Researcher: How does an antibody grip a surface where arginines and aspartates lie beside a hydrophobic patch and a loop with exposed backbone? That is the problem at this site on VapC32, a probable ribonuclease from Pseudomonadota.

The target sequence: MMLVDSAIWIDHFDGRNTSLQPLLEQDGVLTHPLVITEIALGNLPQRDSTLQILQNLPHIEEASHAEALALLHSQRLDGSGIGCVDLHLLCAVKRRPGTRLWTRDRKLNKAATAMGLAGHPAAA

The starting Fv: VH: QVQLQQSGAEVMKPGASVKISCKGTGYDFEGYDMEWVKQRPGHGLERIGEIDLFFDTTNYNEKFRGKATFTADKSSKTAYMQLSSLTSEDSAVYYCARGADDDPAMGYWGQGTSVTVSS VL: DVLMTQTPLSLPVSLGDQASISCRSSQSPVDFLVRPYPEWYLQKPGQSPKLLIYKNSNRASGVPDRFSGSGSGTDFTLKISRVEAEDLGVYYCFQMYLGKGTFGGGTKLEIK

Predicted complex (target, then binder):
């Protein structure tokens, strides 16, 4: 299973990503409420239908703020340059065995890689 | 400021190979894909493909698979396209391009590199 | 393979006229959440292409508001409300669909 970052979704909407479609067809994609919110903050063609479809996809279980803060301390993520949403995505993925995070954010991908949580469909 | 500087014009014989460079400055080189586009005289634009510099993956238009090969040197911030087994149909201007700041549409273009294949 | 059909191939105009260029994609947008809206490019003689419109209707930085894009499904249009001399050149539509990027054949905008 793959948790997919908002930037990857946007590339898919624009037809520029080739790897998300096969993963969707295999039921290998998880969503997160914060990822959907980030997508919703942007300009979307066919906005209402797109958001409804994303909300109906399988959701990863969200981490609590306390769990996210504990991960921040245990992994020493202070000063790493990742944001609050990024930390919550890492925490959610860490809680679910067999799940990886697919992101193009350099700092988030660095943190995910150090924790063994980074993924890309072509890297299986 | 974003700039894409391409290597100079090439005159080549049929059957040879040529390597075109595209140096990207003024931005985080590894953060953006590099697109390659062909334009033959009297023909329109034709997309060759792209290299994803973040994941080190390539995607080619099927017409150019086996003809074009994309590489990059991240330390010199330079992308390369190699064309193999040149024929007269490879005579064209070749562009590199990068996505715009807010959209992957090709917002920044190199100046073009002319390749002439003659016997 | 995707084919982008542009019409007309040549569009003679007088300065100040409205111009309209059509683009039709052979790719039906049937894949899950793939919504590839066209881009439009202008290439003036001796220059590299320049992005005009992305995501169907968004103007790129520095593009005048006399340029507008519209359309949906497989049929898209670029309009120029009042043609100026700097608008002359060849216009290309472009669509990226699941990594397959295709330019239209081009429309030459020229003076009558």
């Amino acid at each position: 299973m793959m948790l997919v970052d908002s930037a990857i979704w946007i590339d898919h909407f624009d037809g520029r990503n080739t790897s998300l479609q096969p993963l969707l067809e295999q039921d290998g994609v998880l969503t997160h409420p914060l990822v959907i919110t980030e997508i919703a903050l942007g300009n979307l063609p066919q906005r209402d239908s797109t958001l409804q479809i994303l909300q109906n996809l399988p959701h990863i279980e969200e981490a609590s703020h306390a769990e996210a803060l504990a991960l921040l301390h245990s992994q020493r993520l202070d000063g790493s340059g990742i944001g609050c949403v990024d930390l919550h995505l890492l925490c959610a993925v860490k809680r679910r065995p067999g799940t990886r995070l697919w992101t193009r954010d350099r700092k988030l991908n660095k943190a995910a890689t150090a924790m063994g949580l980074a993924g890309h469909p072509a890297a299986a | 400021q974003v700039q894409l500087q391409q290597s100079g014009a090439e005159v080549m014989k049929p059957g040879a190979s040529v390597k075109i460079s595209c140096k990207g400055t003024g931005y985080d080189f590894e953060g953006y894909d590099m697109e390659w586009v062909k334009q033959r005289p009297g023909h329109g634009l034709e997309r060759i493909g792209e290299i994803d510099l973040f994941f080190d993956t390539t995607n080619y238009n099927e017409k150019f698979r086996g003809k074009a090969t994309f590489t990059a040197d991240k330390s010199s911030k330079t992308a390369y396209m190699q064309l193999s087994s040149l024929t007269s149909e490879d005579s064209a201007v070749y562009y590199c391009a990068r996505g715009a700041d807010d959209d992957p549409a090709m917002g920044y273009w190199g100046q073009g590199t002319s390749v002439t294949v003659s016997s | 393979d995707v084919l982008m059909t542009q019409t007309p191939l040549s569009l003679p105009v007088s300065l100040g006229d409205q111009a309209s260029i059509s683009c039709r994609s052979s790719q039906s947008p049937v894949d899950f959440l793939v919504r590839p809206y066209p881009e439009w490019y202008l290439q003036k003689p001796g220059q590299s292409p320049k992005l005009l419109i992305y995501k169907n209707s968004n103007r790129a930085s520095g593009v005048p508001d006399r340029f507008s894009g519209s359309g949906s499904g497989t049929d898209f249009t670029l309009k120029i409300s009042r043609v100026e001399a700097e608008d002359l050149g060849v216009y290309y539509c472009f669509q990226m669909y699941l990594g397959k990027g295709t330019f239209g054949g081009g429309t030459k905008l020229e003076i009558k």

Modeller: Every structure and outcome here is computed, and none comes from measurement. Numbering runs sequentially along each chain, not by an antibody scheme. Each variant is compared with the template, the best design so far.

Researcher: Is the light L33I/V34Y variant a stronger binder?

Modeller: No, it is predicted to be far weaker. In the template, light Leu33 nestles against target Phe13, Thr50, Ile53 and Leu54, while light Val34 meets target His12. The variant cannot be placed reliably on the target, so contacts cannot explain the loss. Neither substitution is kept.

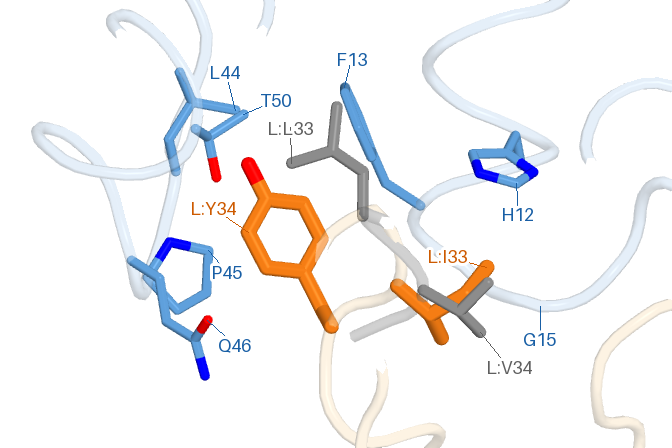
Light L33I/V34Y, with old side chains gray, new ones orange, and target residues including His12, Phe13 and Thr50 blue. The close-ups each come from a single predicted structure, whose polar contacts are dashed; the text counts only contacts that most of the models share.

Researcher: If heavy G31A and light R35F were made, would you call the result stronger or weaker?

Modeller: Stronger, by prediction, and both enter the template. Light Phe35 gives up arginine's hydrogen bond to target Gln46 but still rests against that residue. It keeps the backbone hydrogen bond with target Phe13 and adds packing against Phe13 and Pro45, nonpolar neighbours that plausibly suit a ring. Heavy position 31 only grazes target Arg104 and Arg106 either way, though its share cannot be separated.

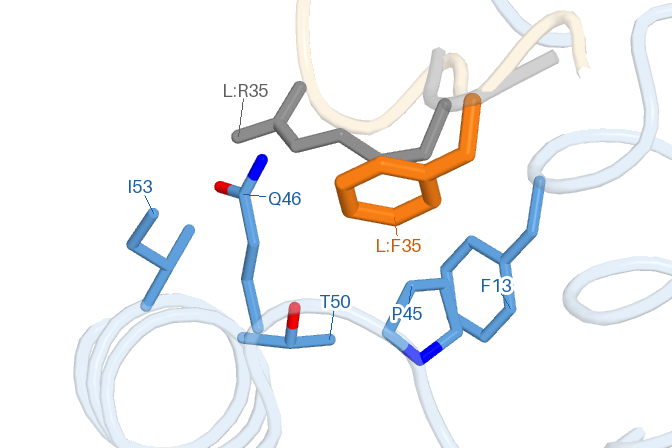
Light R35F beside target Phe13, Pro45 and Gln46.

Researcher: I'm thinking about light L33G. Worth it?

Modeller: Probably not; binding is predicted to fall. Glycine only skims target Phe13 and Ile53, apparently leaving leucine's hydrophobic patch unfilled. Light Phe32 also loses target Ile53, light Phe35 loses target Pro45, and heavy Phe54 loses target Asp105. Leucine stays.

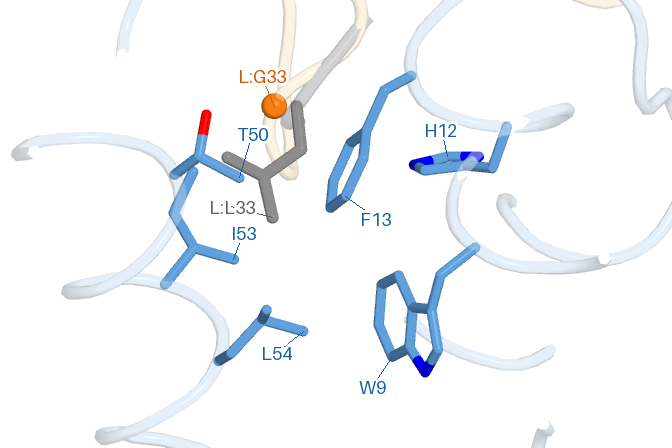
Light L33G with target Phe13, Thr50, Ile53 and Leu54.

Researcher: Is the light L33F/F35Y variant a stronger binder?

Modeller: No, it is modelled as weaker, so the template stands. Light Phe33 reaches target Trp9 but loses Thr50 and Leu54, while light Phe32 trades target Ile53 for Gln21. Light Tyr35 keeps the previous contacts and adds a hydrogen bond to target Thr50. A flat ring may fit light position 33 less well than leucine, but neither substitution is isolated.

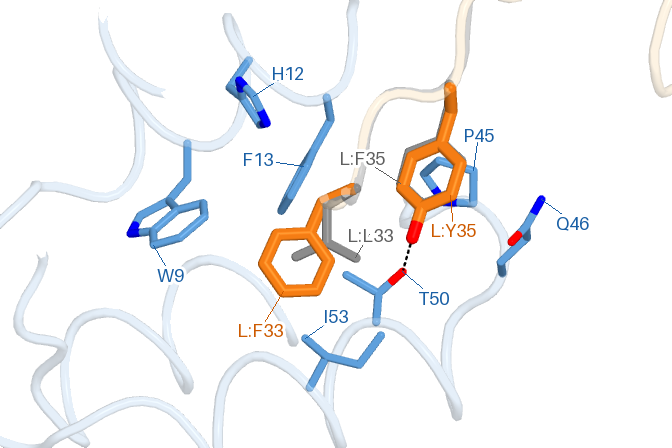
Light L33F/F35Y among target Trp9, Phe13, Pro45 and Thr50.

Researcher: With heavy F54N and light F32I, would binding be stronger or weaker?

Modeller: Weaker, in the prediction, and neither is retained. Heavy Phe54 lies across target Arg104, Asp105, Arg106 and Asn109, whereas asparagine keeps only Arg106, with a hydrogen bond. Light Ile32 loses target Ile53 while gaining a backbone hydrogen bond to Gln21. The new polar contacts seem not to repay the lost packing, though either substitution could be responsible.

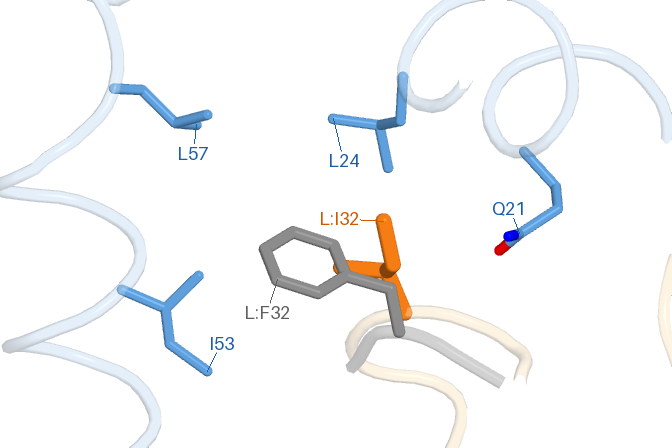
Light F32I near target Gln21, Leu24 and Ile53.

Researcher: Would light F32P be worth making?

Modeller: Probably, yes. A gain in binding is predicted, and it joins the template. Proline keeps target Ile53 but loses Leu24 and the backbone hydrogen bond to His12. Next door, light Leu33 exchanges target Leu54 for Trp9. These contacts do not readily explain a gain; proline's restricted backbone may hold the loop in a useful shape.

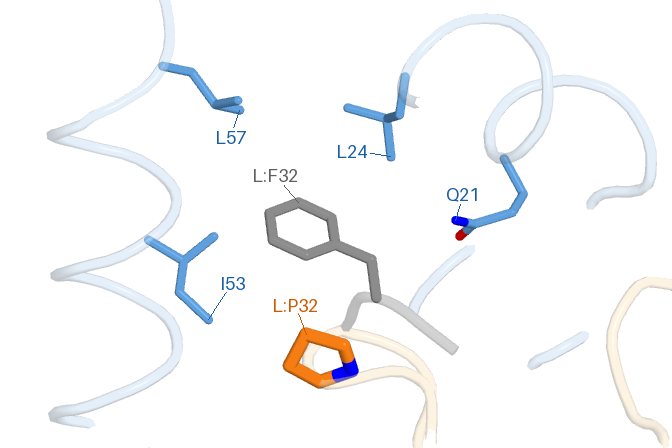
Light F32P near target Leu24, Ile53 and Leu57.

Researcher: Does the light G99T variant bind more strongly?

Modeller: No, predicted binding is far weaker. Threonine preserves the backbone hydrogen bond with target Gly15 and adds contact with Arg16, Asn17 and Thr18. More contact need not mean a better fit: a branched side chain may crowd this target loop or resist a backbone shape that glycine allows. Glycine remains.

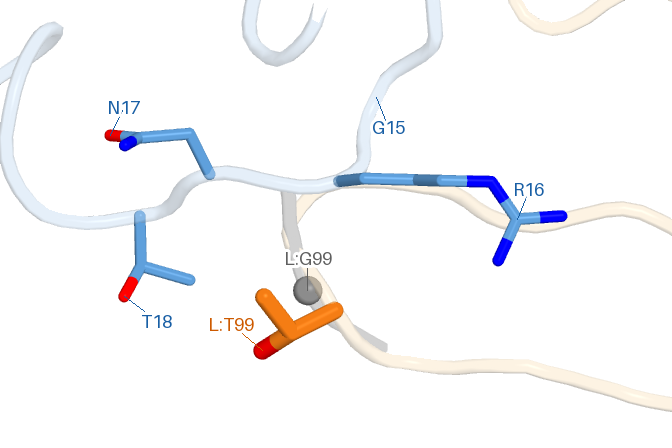
Light G99T against target Gly15, Arg16, Asn17 and Thr18.

Researcher: If heavy A105D accompanied light G99T, would the result be stronger or weaker?

Modeller: Far weaker than the template, as computed, so both are dropped. Light Thr99 again presses against target Arg16 through Thr18, and heavy Phe55 loses target Trp102. Heavy Asp105, like alanine, scarcely reaches target Arg16 and forms no salt bridge. Threonine alone already brings a large loss, so aspartate's own effect is unclear.

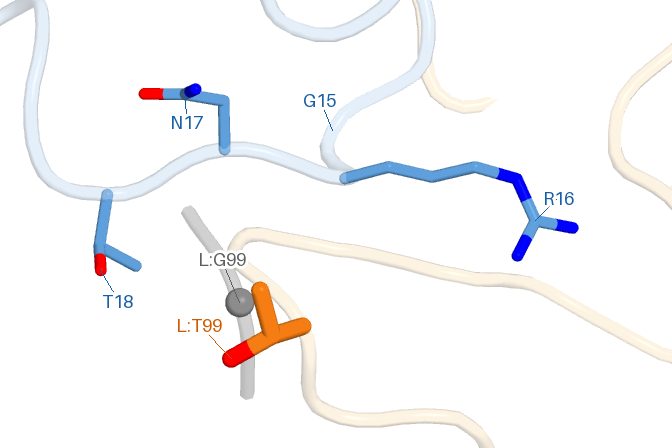
Light G99T in this paired variant, with target Gly15 through Thr18.

Researcher: I'm considering heavy F55W with light Y97F. Worth it?

Modeller: Probably not; binding is predicted to fall sharply. Heavy Trp55 keeps target Trp102 and His120, adds Asn109 and Gly119, and hydrogen bonds to the Thr103 backbone, but loses phenylalanine's contact with Arg104. Light position 97 only brushes target Gly15 either way. Uncovering the arginine may be costly, although the pairing leaves the cause open. The template is unchanged.

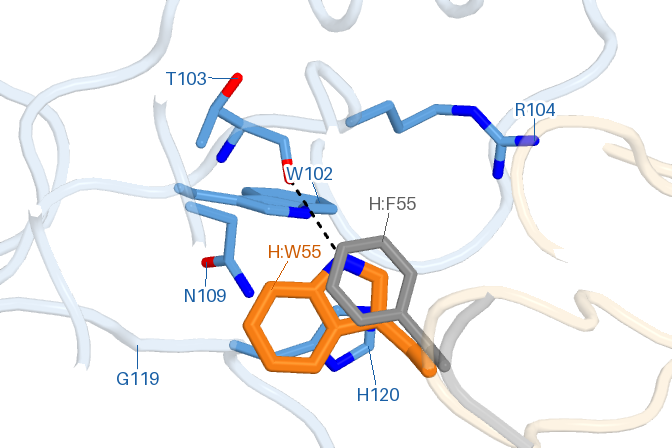
Heavy F55W among target Trp102, Thr103, Arg104 and His120.

Researcher: Is light L33P a stronger binder?

Modeller: No, it is expected to be weaker, and leucine stays. Leucine's packing against target Trp9, Phe13, Thr50 and Ile53 dwindles to glancing contact at most. Light Pro32 picks up target Trp9 and Leu24, but heavy Glu30 loses its salt bridge to target Arg106. Like glycine, proline seems too short to fill the patch.

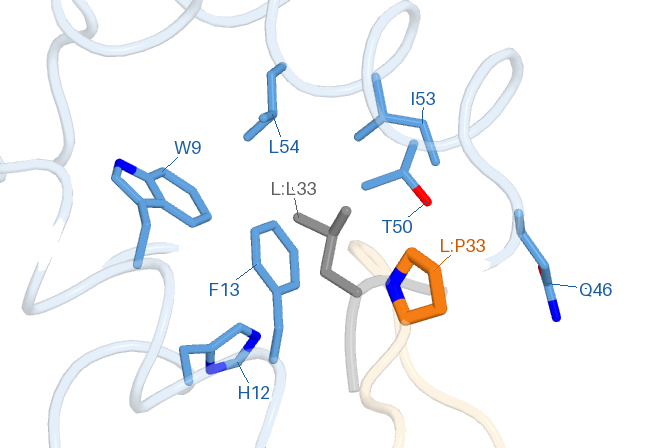
Light L33P with target Trp9, Phe13, Thr50 and Ile53.

Researcher: If light L98G were made, would you expect stronger or weaker binding?

Modeller: Weaker is the prediction, so it is set aside. The backbone hydrogen bond with target Gly15 survives, but leucine's contact with Gln21 disappears. A new hydrogen bond from light Asp31 to target His12 apparently does not compensate, and glycine may also loosen the loop.

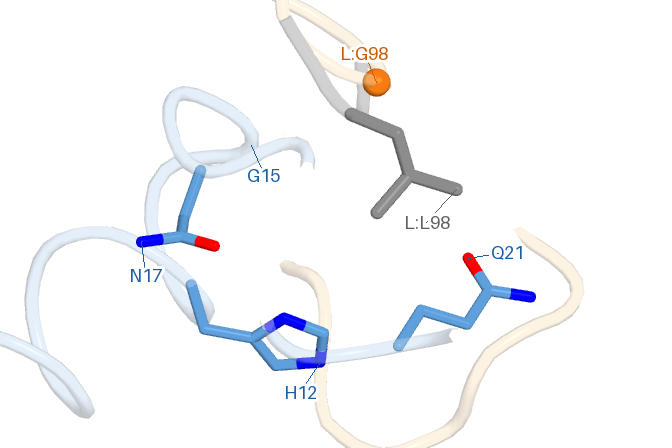
Light L98G beside target His12, Gly15 and Gln21.

Researcher: What about heavy D33N/D103G? Worth it?

Modeller: Probably, yes. Binding is predicted to improve, and the template takes both. Heavy Asn33 replaces a salt bridge to target Arg104 with a hydrogen bond. Heavy Gly103 makes no lasting contact, but removes a negative charge close to target Asp14. Relief of that repulsion is a plausible reason, though no variant separates the two substitutions.

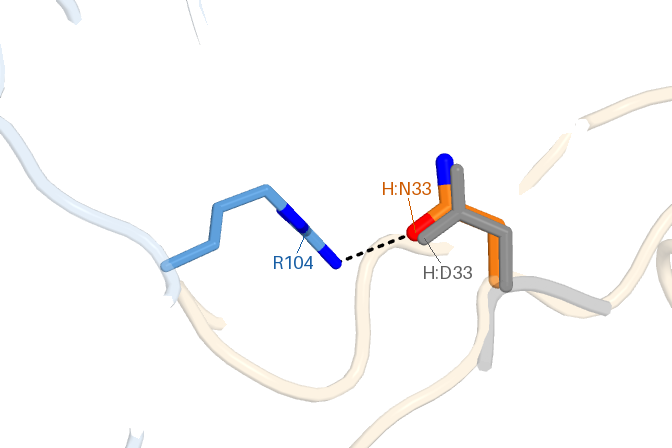
Heavy D33N facing target Arg104.

Researcher: Is the heavy A105G variant a stronger binder?

Modeller: Yes, it is modelled as stronger and becomes the template. Both alanine and glycine hardly meet target Arg16, but elsewhere heavy Asn59 now settles against target Thr18. The benefit looks indirect, perhaps a small adjustment allowed by removing the methyl group.

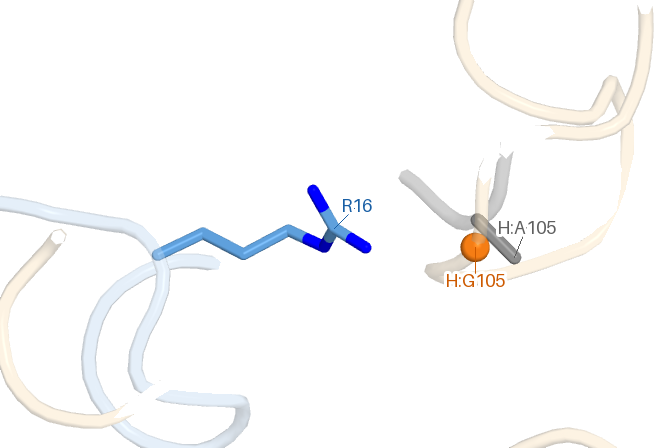
Heavy A105G near target Arg16.

Researcher: Would heavy D52G with light Y97L make binding stronger or weaker?

Modeller: Far weaker, by prediction, so neither is kept. Heavy Asp52's salt bridge to target Arg104 vanishes, along with heavy Asn33's hydrogen bond to it. Heavy Asn59 loses target Thr18 and light Met96 loses target Gly15, while light position 97 remains marginal. Stripping the arginine of these polar partners probably matters, but the lost tyrosine could contribute.

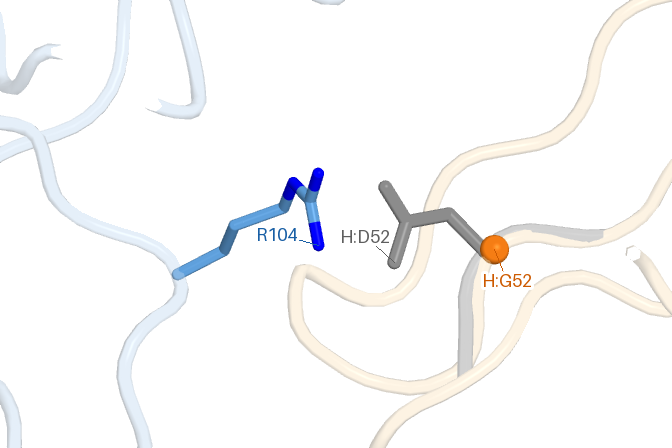
Heavy D52G with target Arg104.

Researcher: I'm thinking about heavy Y32K with light D31A. Worth it?

Modeller: Not for binding; little change is expected, and the template stands. Heavy position 32 has no persistent target contact with either side chain, and light position 31 only skirts target Gln21. Both seem peripheral, although light Pro32 does lose target Ile53.

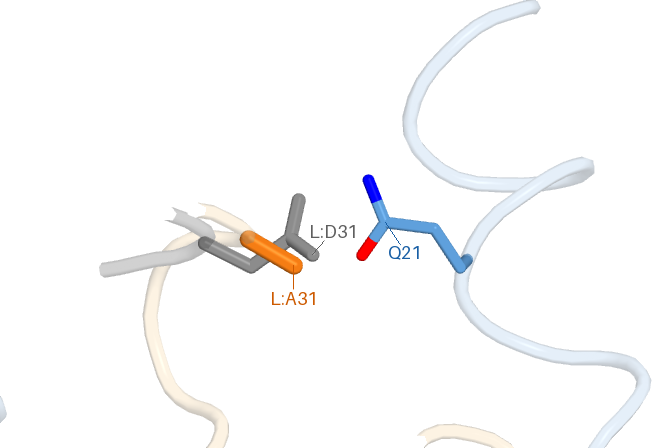
Light D31A near target Gln21.

Researcher: Which design comes out best overall?

Modeller: The one carrying heavy G31A/D33N/D103G/A105G and light F32P/R35F. It is predicted to bind far better than the start, with a confidently modelled interface.

Its sequence: VH: QVQLQQSGAEVMKPGASVKISCKGTGYDFEAYNMEWVKQRPGHGLERIGEIDLFFDTTNYNEKFRGKATFTADKSSKTAYMQLSSLTSEDSAVYYCARGADDGPGMGYWGQGTSVTVSS VL: DVLMTQTPLSLPVSLGDQASISCRSSQSPVDPLVFPYPEWYLQKPGQSPKLLIYKNSNRASGVPDRFSGSGSGTDFTLKISRVEAEDLGVYYCFQMYLGKGTFGGGTKLEIK

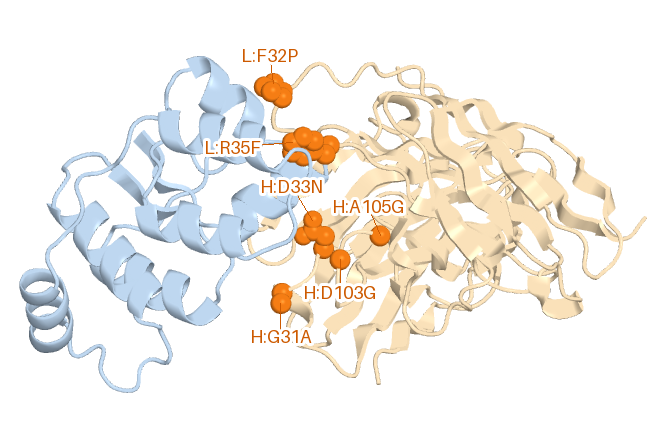
The whole final complex, with the target pale blue, the binder pale orange and side chains that differ from the start as orange spheres.

Researcher: So what does this target want from a binder?

Modeller: The predictions favor fitted nonpolar side chains around target Phe13, Pro45 and Ile53: light Pro32, Leu33 and Phe35. Along target Gly15, they favor backbone hydrogen bonds from light Leu98 and Gly99, with the leucine also covering target Gln21.

The favored design gives the target's charges partners. Target Arg104 meets heavy Asp52 and Asn33, with the rings of heavy Phe54 and Phe55 alongside. Target Arg106 pairs with heavy Asp28, target Arg16 with heavy Glu35 and light Glu39, and target Asp14 with light Lys55. Glycine is favored at heavy 105 and, less certainly, over an acid at heavy 103.

The predictions argue against shrinking light Leu33 or Leu98, or putting threonine at light 99. On evidence from paired substitutions only, they also discourage replacing heavy Asp52, Phe54 or Phe55, or light Tyr97. Fit and charge balance appear to matter more than simply adding contact.